Scientist: The target is a bacterial ParB/Srx family N-terminal domain-containing protein, possibly just one domain of it. Its site combines a helix, strands and loops.

Target: KTFMILPWAGCSLNPKDIHFMQSSIKNQTGAHTVLDNAKALSNGSLKPSDLPAIKVWKDPSGKIWTLDHRRLAAFKIAGLNEVPVQWATPKEIAGQMWKMTTKTNGESIILKLGDGIKQIIGG

Starting 76-residue minibinder: EKELRELTEEEREKLRELYRQAEKVVEKREKKGKSARQLRYFLSFVRMLMEEEEYIESGDFEDILNELRKYLKKFQ

Co-folded model of the target and the binder:
């Protein structure tokens, strides 16, 4: 397992194999929404490689979790089979363990659309 | 490039102690009928660090340990 210490070449995974740590995320934050990015990914106007790689980590059971929930959600909505990933450092994971709030074993996440409206992503 | 190293045995032992503390918290919560789901994910991560060949930036261990201890306190 010295893979993470190499000068980094691209690594990719199927979004179906990646799990959400958090139970919910907001759709509208900053300049773009999760749904806007998902639409652009679906129609090809945005490529996964145009976005920063999502950070992921693997637990002892082999389950892969992401630190980057909004991008993973967009990838899953868009139905992508392969996206760039980067392995998170232990410090990054430790600092974000408070986000491990999933009640679905990471299978789904609630996307908050505003005004109490919600959408379930994954499943 | 970043300077990476494996955890020392002393550092692994500190994580083992934290793991044992977390196991006691899980036991206590479950006996009271409270959920320990989040803590079991936490245990899984701590076990990964103490048992596997994980690499850290050479100055990061105390920050890692402090974040983990802070998280565990939320359940005590």
């Amino acid at each position: 397992k010295t893979f993470m210490i190499l000068p980094w070449a691209g690594c990719s995974l199927n979004p179906k194999d990646i799990h959400f740590m958090q139970s919910s995320i907001k759709n509208q934050t900053g300049a773009h929404t999760v749904l806007d990015n998902a639409k652009a990914l679906s129609n090809g106007s945005l490529k996964p490689s145009d976005l920063p790689a999502i950070k992921v980590w693997k637990d002892p059971s082999g389950k892969i979790w992401t630190l980057d929930h909004r991008r993973l959600a967009a990838f899953k909505i868009a139905g992508l089979n392969e996206v760039p990933v980067q392995w998170a450092t232990p410090k990054e994971i430790a600092g974000q363990m408070w986000k491990m709030t999933t009640k679905t074993n990471g299978e789904s996440i609630i996307l908050k659309l505003g005004d109490g409206i919600k959408q379930i992503i994954g499943g | 490039e970043k300077e990476l190293r494996e955890l020392t045995e002393e550092e692994r032992e500190k994580l083992r102690e934290l793991y044992r503390q977390a196991e006691k918290v899980v036991e206590k919560r479950e006996k009271k009928g409270k959920s320990a789901r989040q803590l079991r994910y936490f245990l899984s991560f701590v076990r990964m660090l103490m048992e596997e060949e994980e690499y850290i930036e050479s100055g990061d261990f105390e920050d890692i340990l402090n974040e983990l201890r802070k998280y565990l306190k939320k359940f005590q």

How do they meet?

Colleague: All structures and outcomes here are computed, not measured. The binder's second and third helices cover the target's Pro90 to Trp98 helix and nearby residues, with binder Asp60 and Asp63 forming salt bridges to target Lys91. Replacements go into the template, the best binder so far; the partners I name are the target's.

Scientist: Does the first trial, phenylalanine 42 to leucine, phenylalanine 45 to alanine and tyrosine 55 to asparagine, leave binding unchanged?

Colleague: No, predicted binding drops sharply, with no reliable pose. Phe42 and Tyr55 only graze the target, but Phe45, on the second helix, covers Trp57, Pro90, Ile93, Ala94 and Met97. Alanine probably leaves that hydrophobic patch unfilled.

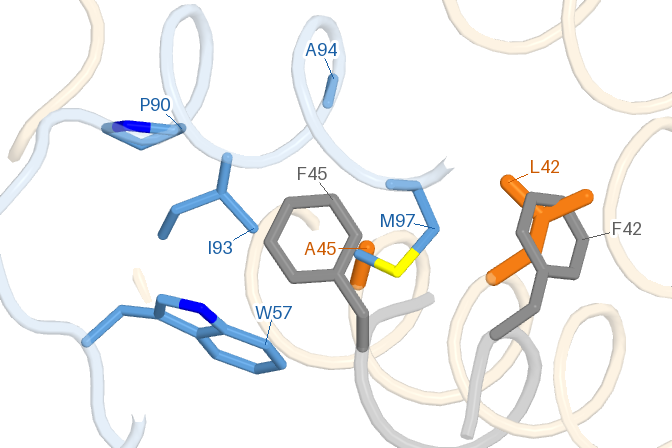
Phenylalanine 45 to alanine and phenylalanine 42 to leucine near Ile93 and Met97, with old side chains gray, new ones orange and target residues blue. Throughout, dashed lines are the polar contacts of just the one model drawn; the text follows the consensus of the predictions, so the two can differ.

Scientist: Do glutamine 38 to serine, tyrosine 41 to phenylalanine and isoleucine 64 to methionine undermine the template?

Colleague: Yes, predicted binding falls and the pose becomes uncertain. In the template, Gln38 hydrogen-bonds to Met100's backbone, Tyr41 to Asn105, and Ile64 rests on Pro90 and Lys91. Serine's shorter reach and phenylalanine's missing hydroxyl could each cost a bond.

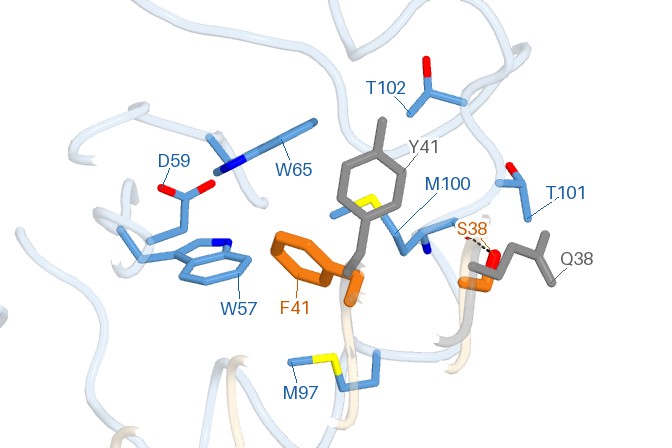
Tyrosine 41 to phenylalanine and glutamine 38 to serine near Trp65 and Met100.

Scientist: How do serine 44 to isoleucine and tyrosine 71 to methionine affect recognition?

Colleague: Predicted recognition improves, making this the template. Ser44 hardly reaches Asp59 and Pro60, whereas the bulkier isoleucine packs against both. Met71, on the third helix, keeps tyrosine's partners, Met97 and Trp98, and Gln38 gains a hydrogen bond to Trp98's backbone. Either replacement could be responsible.

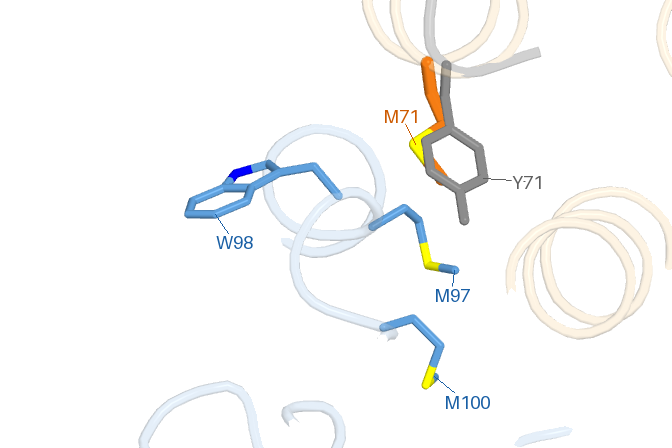
Tyrosine 71 to methionine beside Met97 and Trp98.

Scientist: What is expected from lysine 2 to arginine and arginine 37 to lysine?

Colleague: Probably diminished binding. Position 2 makes no lasting contact either way. Arg37 lies against Lys103, while lysine only brushes it and Thr102, suggesting that positive charge alone is not enough.

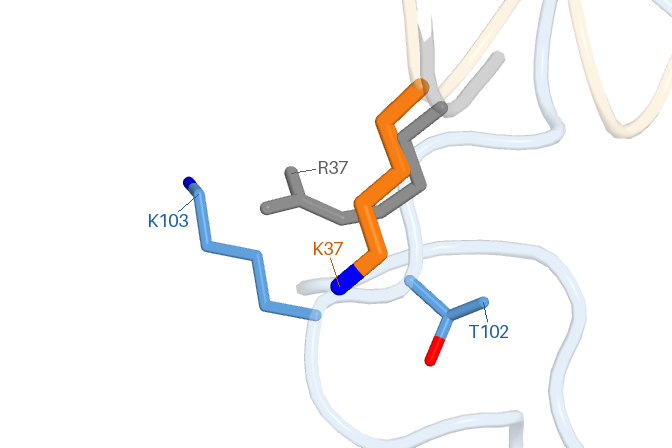
Arginine 37 to lysine beside Thr102 and Lys103.

Scientist: Would glutamine 21 to glutamate, tyrosine 41 to tryptophan and glutamate 53 to tyrosine destabilise the complex?

Colleague: No, it is predicted to be much more stable, and all three enter the template. Trp41 gives up tyrosine's Asn105 bond and Thr102 contact but spans Asp59, Trp65 and Met100. Loop position 53, previously unengaged, now meets Pro90, while 21 stays off the interface. Broader nonpolar contact plausibly explains the gain.

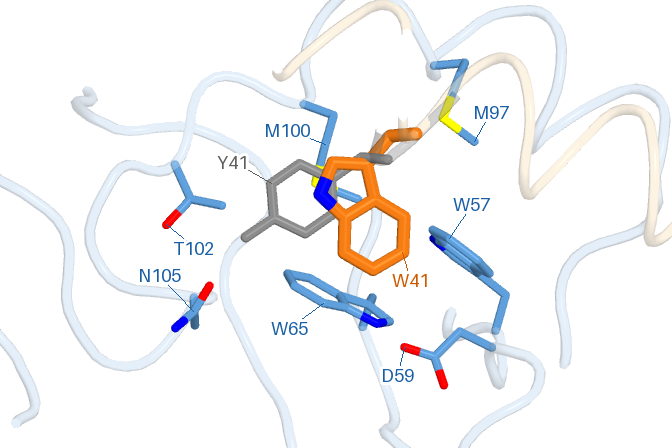
Tyrosine 41 to tryptophan among Asp59, Trp65 and Met100.

Scientist: Could glutamine 38 to alanine and tryptophan 41 to tyrosine weaken the interaction?

Colleague: Yes, it likely weakens greatly. Alanine loses the bond to Trp98's backbone and scarcely reaches Met100. Tyr41 regains Asn105 but lets go of Asp59, so the recovered hydrogen bond apparently cannot compensate.

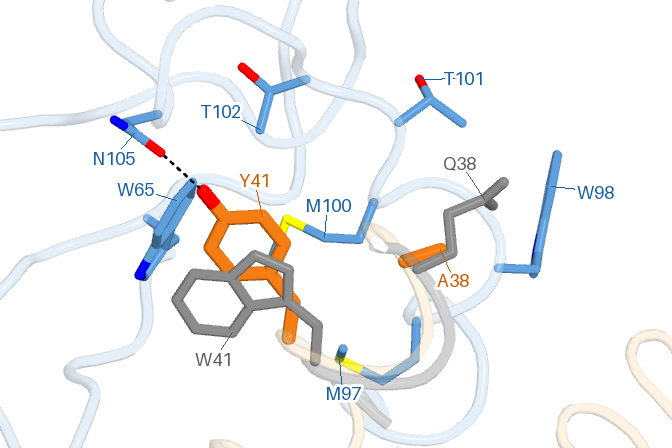
Tryptophan 41 to tyrosine and glutamine 38 to alanine near Trp98, Met100 and Asn105.

Scientist: Do leucine 4 to tyrosine, tyrosine 53 to phenylalanine and isoleucine 64 to leucine leave binding unchanged?

Colleague: No, predicted binding goes down steeply. Position 4 stays clear of the target and Phe53 still meets Pro90, but Leu64 keeps only Pro90, losing Lys91. Isoleucine's branching may fit better, though binder Met48 and Glu52 also lose contacts.

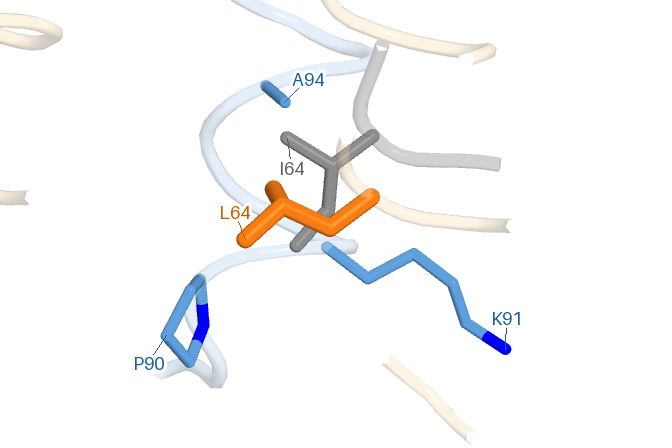
Isoleucine 64 to leucine beside Pro90 and Lys91.

Scientist: Do leucine 49 to phenylalanine and tyrosine 55 to aspartate undermine the template?

Colleague: Yes, severely, in the prediction. Phe49 presses on Pro90, which leucine only skims, but binder Met48 loses Trp57 and Glu52 loses Pro60. Neither residue at 55, on a strand, holds the target. The contacts give no clear explanation.

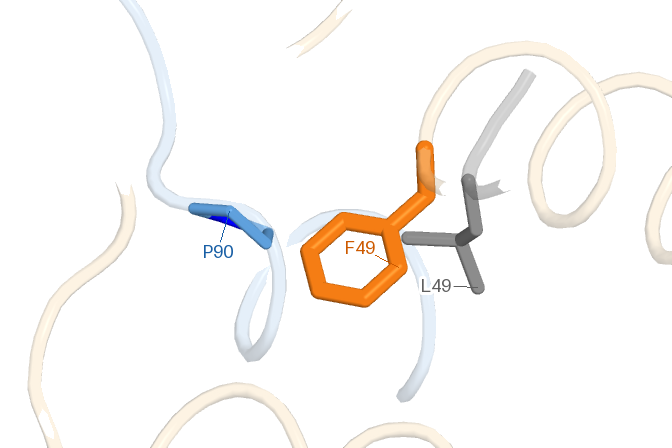
Leucine 49 to phenylalanine beside Pro90.

Scientist: Can you help me understand how tryptophan 41 to tyrosine and glutamate 67 to asparagine affect recognition?

Colleague: Predicted recognition suffers. Asn67 retains glutamate's contacts with Ala94 and Gly95, while Tyr41 trades Asp59 for Thr102 and Asn105. That again points toward tryptophan's larger ring, without isolating it.

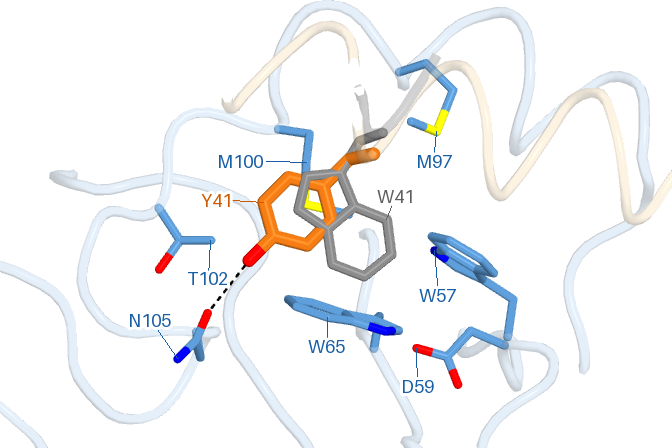
Tryptophan 41 to tyrosine near Asp59, Trp65 and Asn105.

Scientist: What is the expected outcome of arginine 37 to glutamate and methionine 48 to tyrosine?

Colleague: Probably much weaker binding. Glutamate removes a like-charge pairing with Lys103 but forfeits arginine's hydrogen bond to Thr102's backbone. Met48 lies across Trp57, Asp59 and Pro60, whereas tyrosine keeps only Pro60, perhaps because its rigid ring fits poorly.

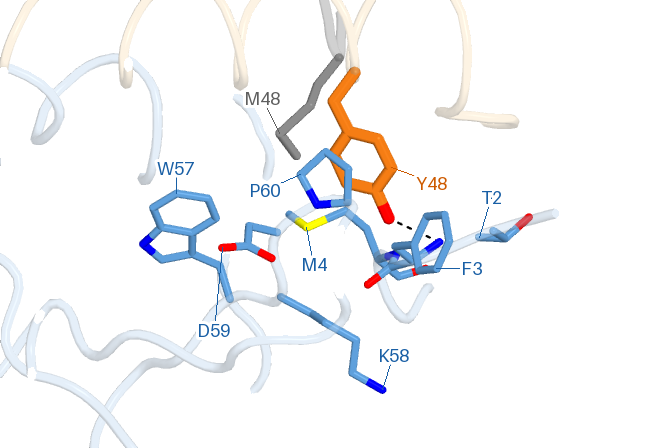
Methionine 48 to tyrosine near Trp57, Asp59 and Pro60.

Scientist: Would glutamine 38 to tryptophan, phenylalanine 45 to tyrosine and leucine 49 to aspartate destabilise the complex?

Colleague: Yes, likely drastically; no dependable pose emerges. Tryptophan may crowd the spot where Gln38 bonds to Trp98's backbone, and the others bring a hydroxyl and a charge toward the nonpolar surface around Pro90.

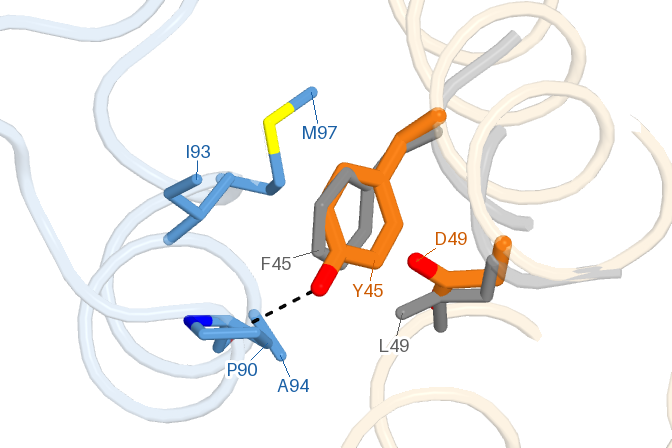
Phenylalanine 45 to tyrosine and leucine 49 to aspartate near Pro90, Ile93 and Met97.

Scientist: Could methionine 48 to glutamine and tyrosine 53 to leucine weaken the interaction?

Colleague: Unlikely; it should strengthen, and both join the template. Gln48 leaves Trp57, keeps Asp59 and Pro60, adds Phe3, and hydrogen-bonds to Thr2 and Lys58's backbone. Its amide seems to offer polar pairing that methionine cannot. Leu53 still covers Pro90, and binder Phe45 and Leu49 also gain Phe3.

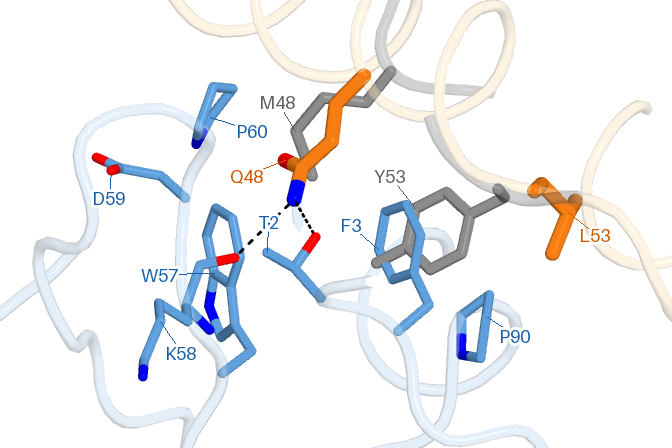
Methionine 48 to glutamine and tyrosine 53 to leucine near Thr2, Lys58 and Pro90.

Scientist: Do phenylalanine 45 to alanine and leucine 53 to tyrosine leave binding unchanged?

Colleague: No, predicted binding plunges and the pose is unresolved. Tyr53 sat on Pro90 in an earlier template, so suspicion falls on removing Phe45's ring from Phe3, Ile93, Ala94 and Met97.

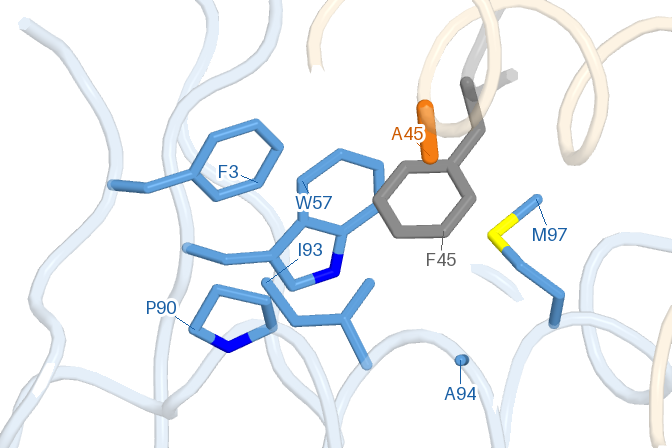
Phenylalanine 45 to alanine, laid onto the template's pose, near Phe3, Ile93 and Met97.

Scientist: Do arginine 29 to tyrosine, arginine 37 to leucine and glutamine 38 to alanine undermine the template?

Colleague: Yes, predicted binding is far poorer. Position 29, on the first helix, stays out of contact, and 37 shifts from Lys103 to Thr101. Ala38 cannot make glutamine's bond to Trp98's backbone, a loss shared with the earlier alanine trial there.

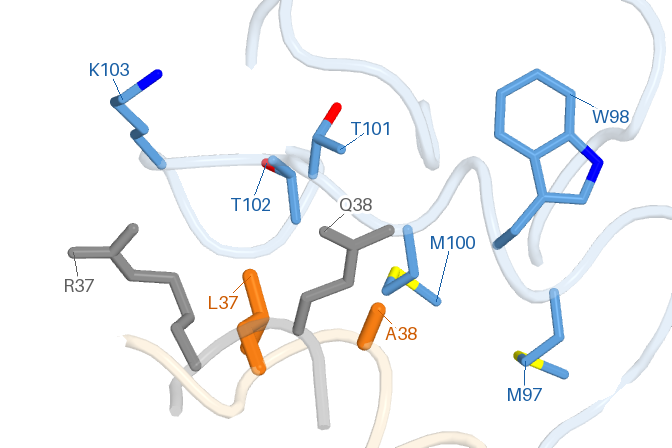
Glutamine 38 to alanine and arginine 37 to leucine near Trp98, Thr101 and Lys103.

Scientist: What do tryptophan 41 to methionine and methionine 71 to phenylalanine do to recognition?

Colleague: Predicted recognition suffers heavily. Met41 keeps Trp65 and Met100, and Phe71 keeps Met97 and Trp98, so partners alone don't explain it. Shape may matter, since more distant contacts with Phe3, Ile5 and Lys91 slip.

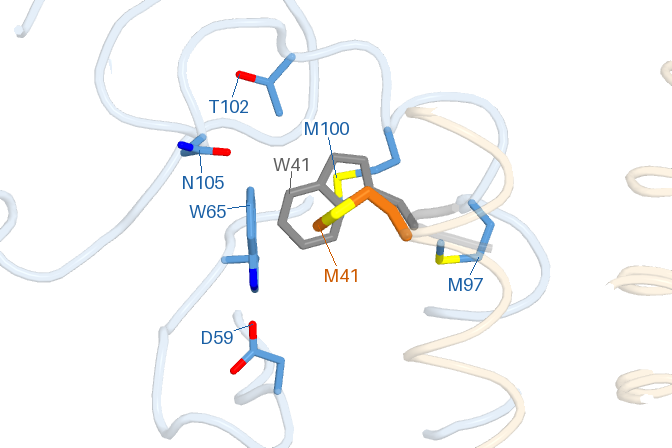
Tryptophan 41 to methionine beside Trp65 and Met100.

Scientist: What should we expect from leucine 49 to lysine, glutamate 52 to aspartate and glutamate 67 to arginine?

Colleague: Probably greatly diminished binding, with no trustworthy pose. Lysine puts charge where Leu49 meets Phe3, aspartate may be too short for Glu52's hydrogen bond to Thr2, and arginine reverses the charge beside Ala94 and Gly95.

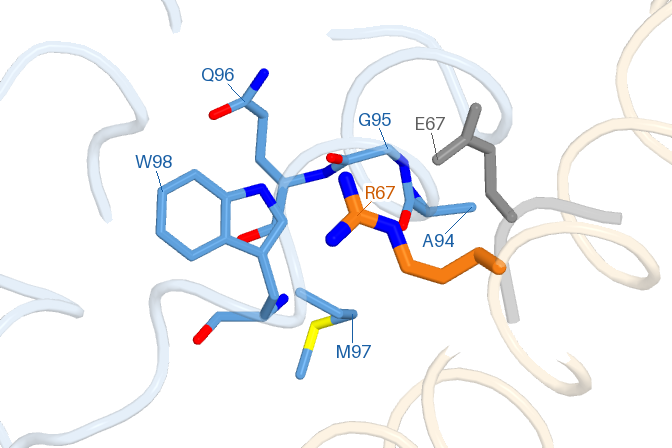
Glutamate 67 to arginine, laid onto the template's pose, beside Ala94 and Gly95.

Scientist: Which design is best overall?

Colleague: The twelfth trial's, with a confidently modelled interface and far better predicted binding than the start. It carries Glu21, Trp41, Ile44, Gln48, Leu53 and Met71.

Final sequence: EKELRELTEEEREKLRELYREAEKVVEKREKKGKSARQLRWFLIFVRQLMEELEYIESGDFEDILNELRKMLKKFQ

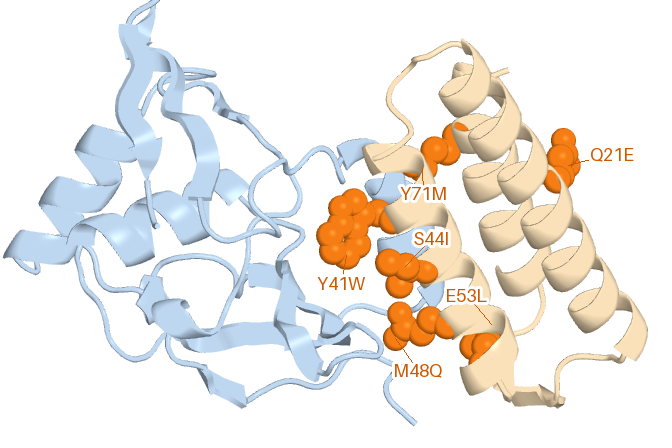
The whole final complex, target pale blue and binder pale orange, with side chains that differ from the start as orange spheres.

Scientist: So what does this target want?

Colleague: The predictions favor a nonpolar centre, with binder Phe45 on target Phe3, Ile93, Ala94 and Met97, and Trp41 on Trp65 and Met100. Around it, aliphatic side chains fit: Ile44 on Pro60, Leu49 on Phe3, Leu53 and Ile64 on Pro90, and Met71 on Met97 and Trp98.

At the edges they favor long polar side chains: Gln38 for Trp98's backbone, Gln48 and Glu52 for Thr2, and Arg37 beside Lys103. Binder Asp60 and Asp63 keep their salt bridges to Lys91, though neither is varied. Since replacements come in groups, individual preferences remain inferences, but the predictions argue against shrinking 38, 41 or 45, putting charge at 49, or placing a bulky ring at 48.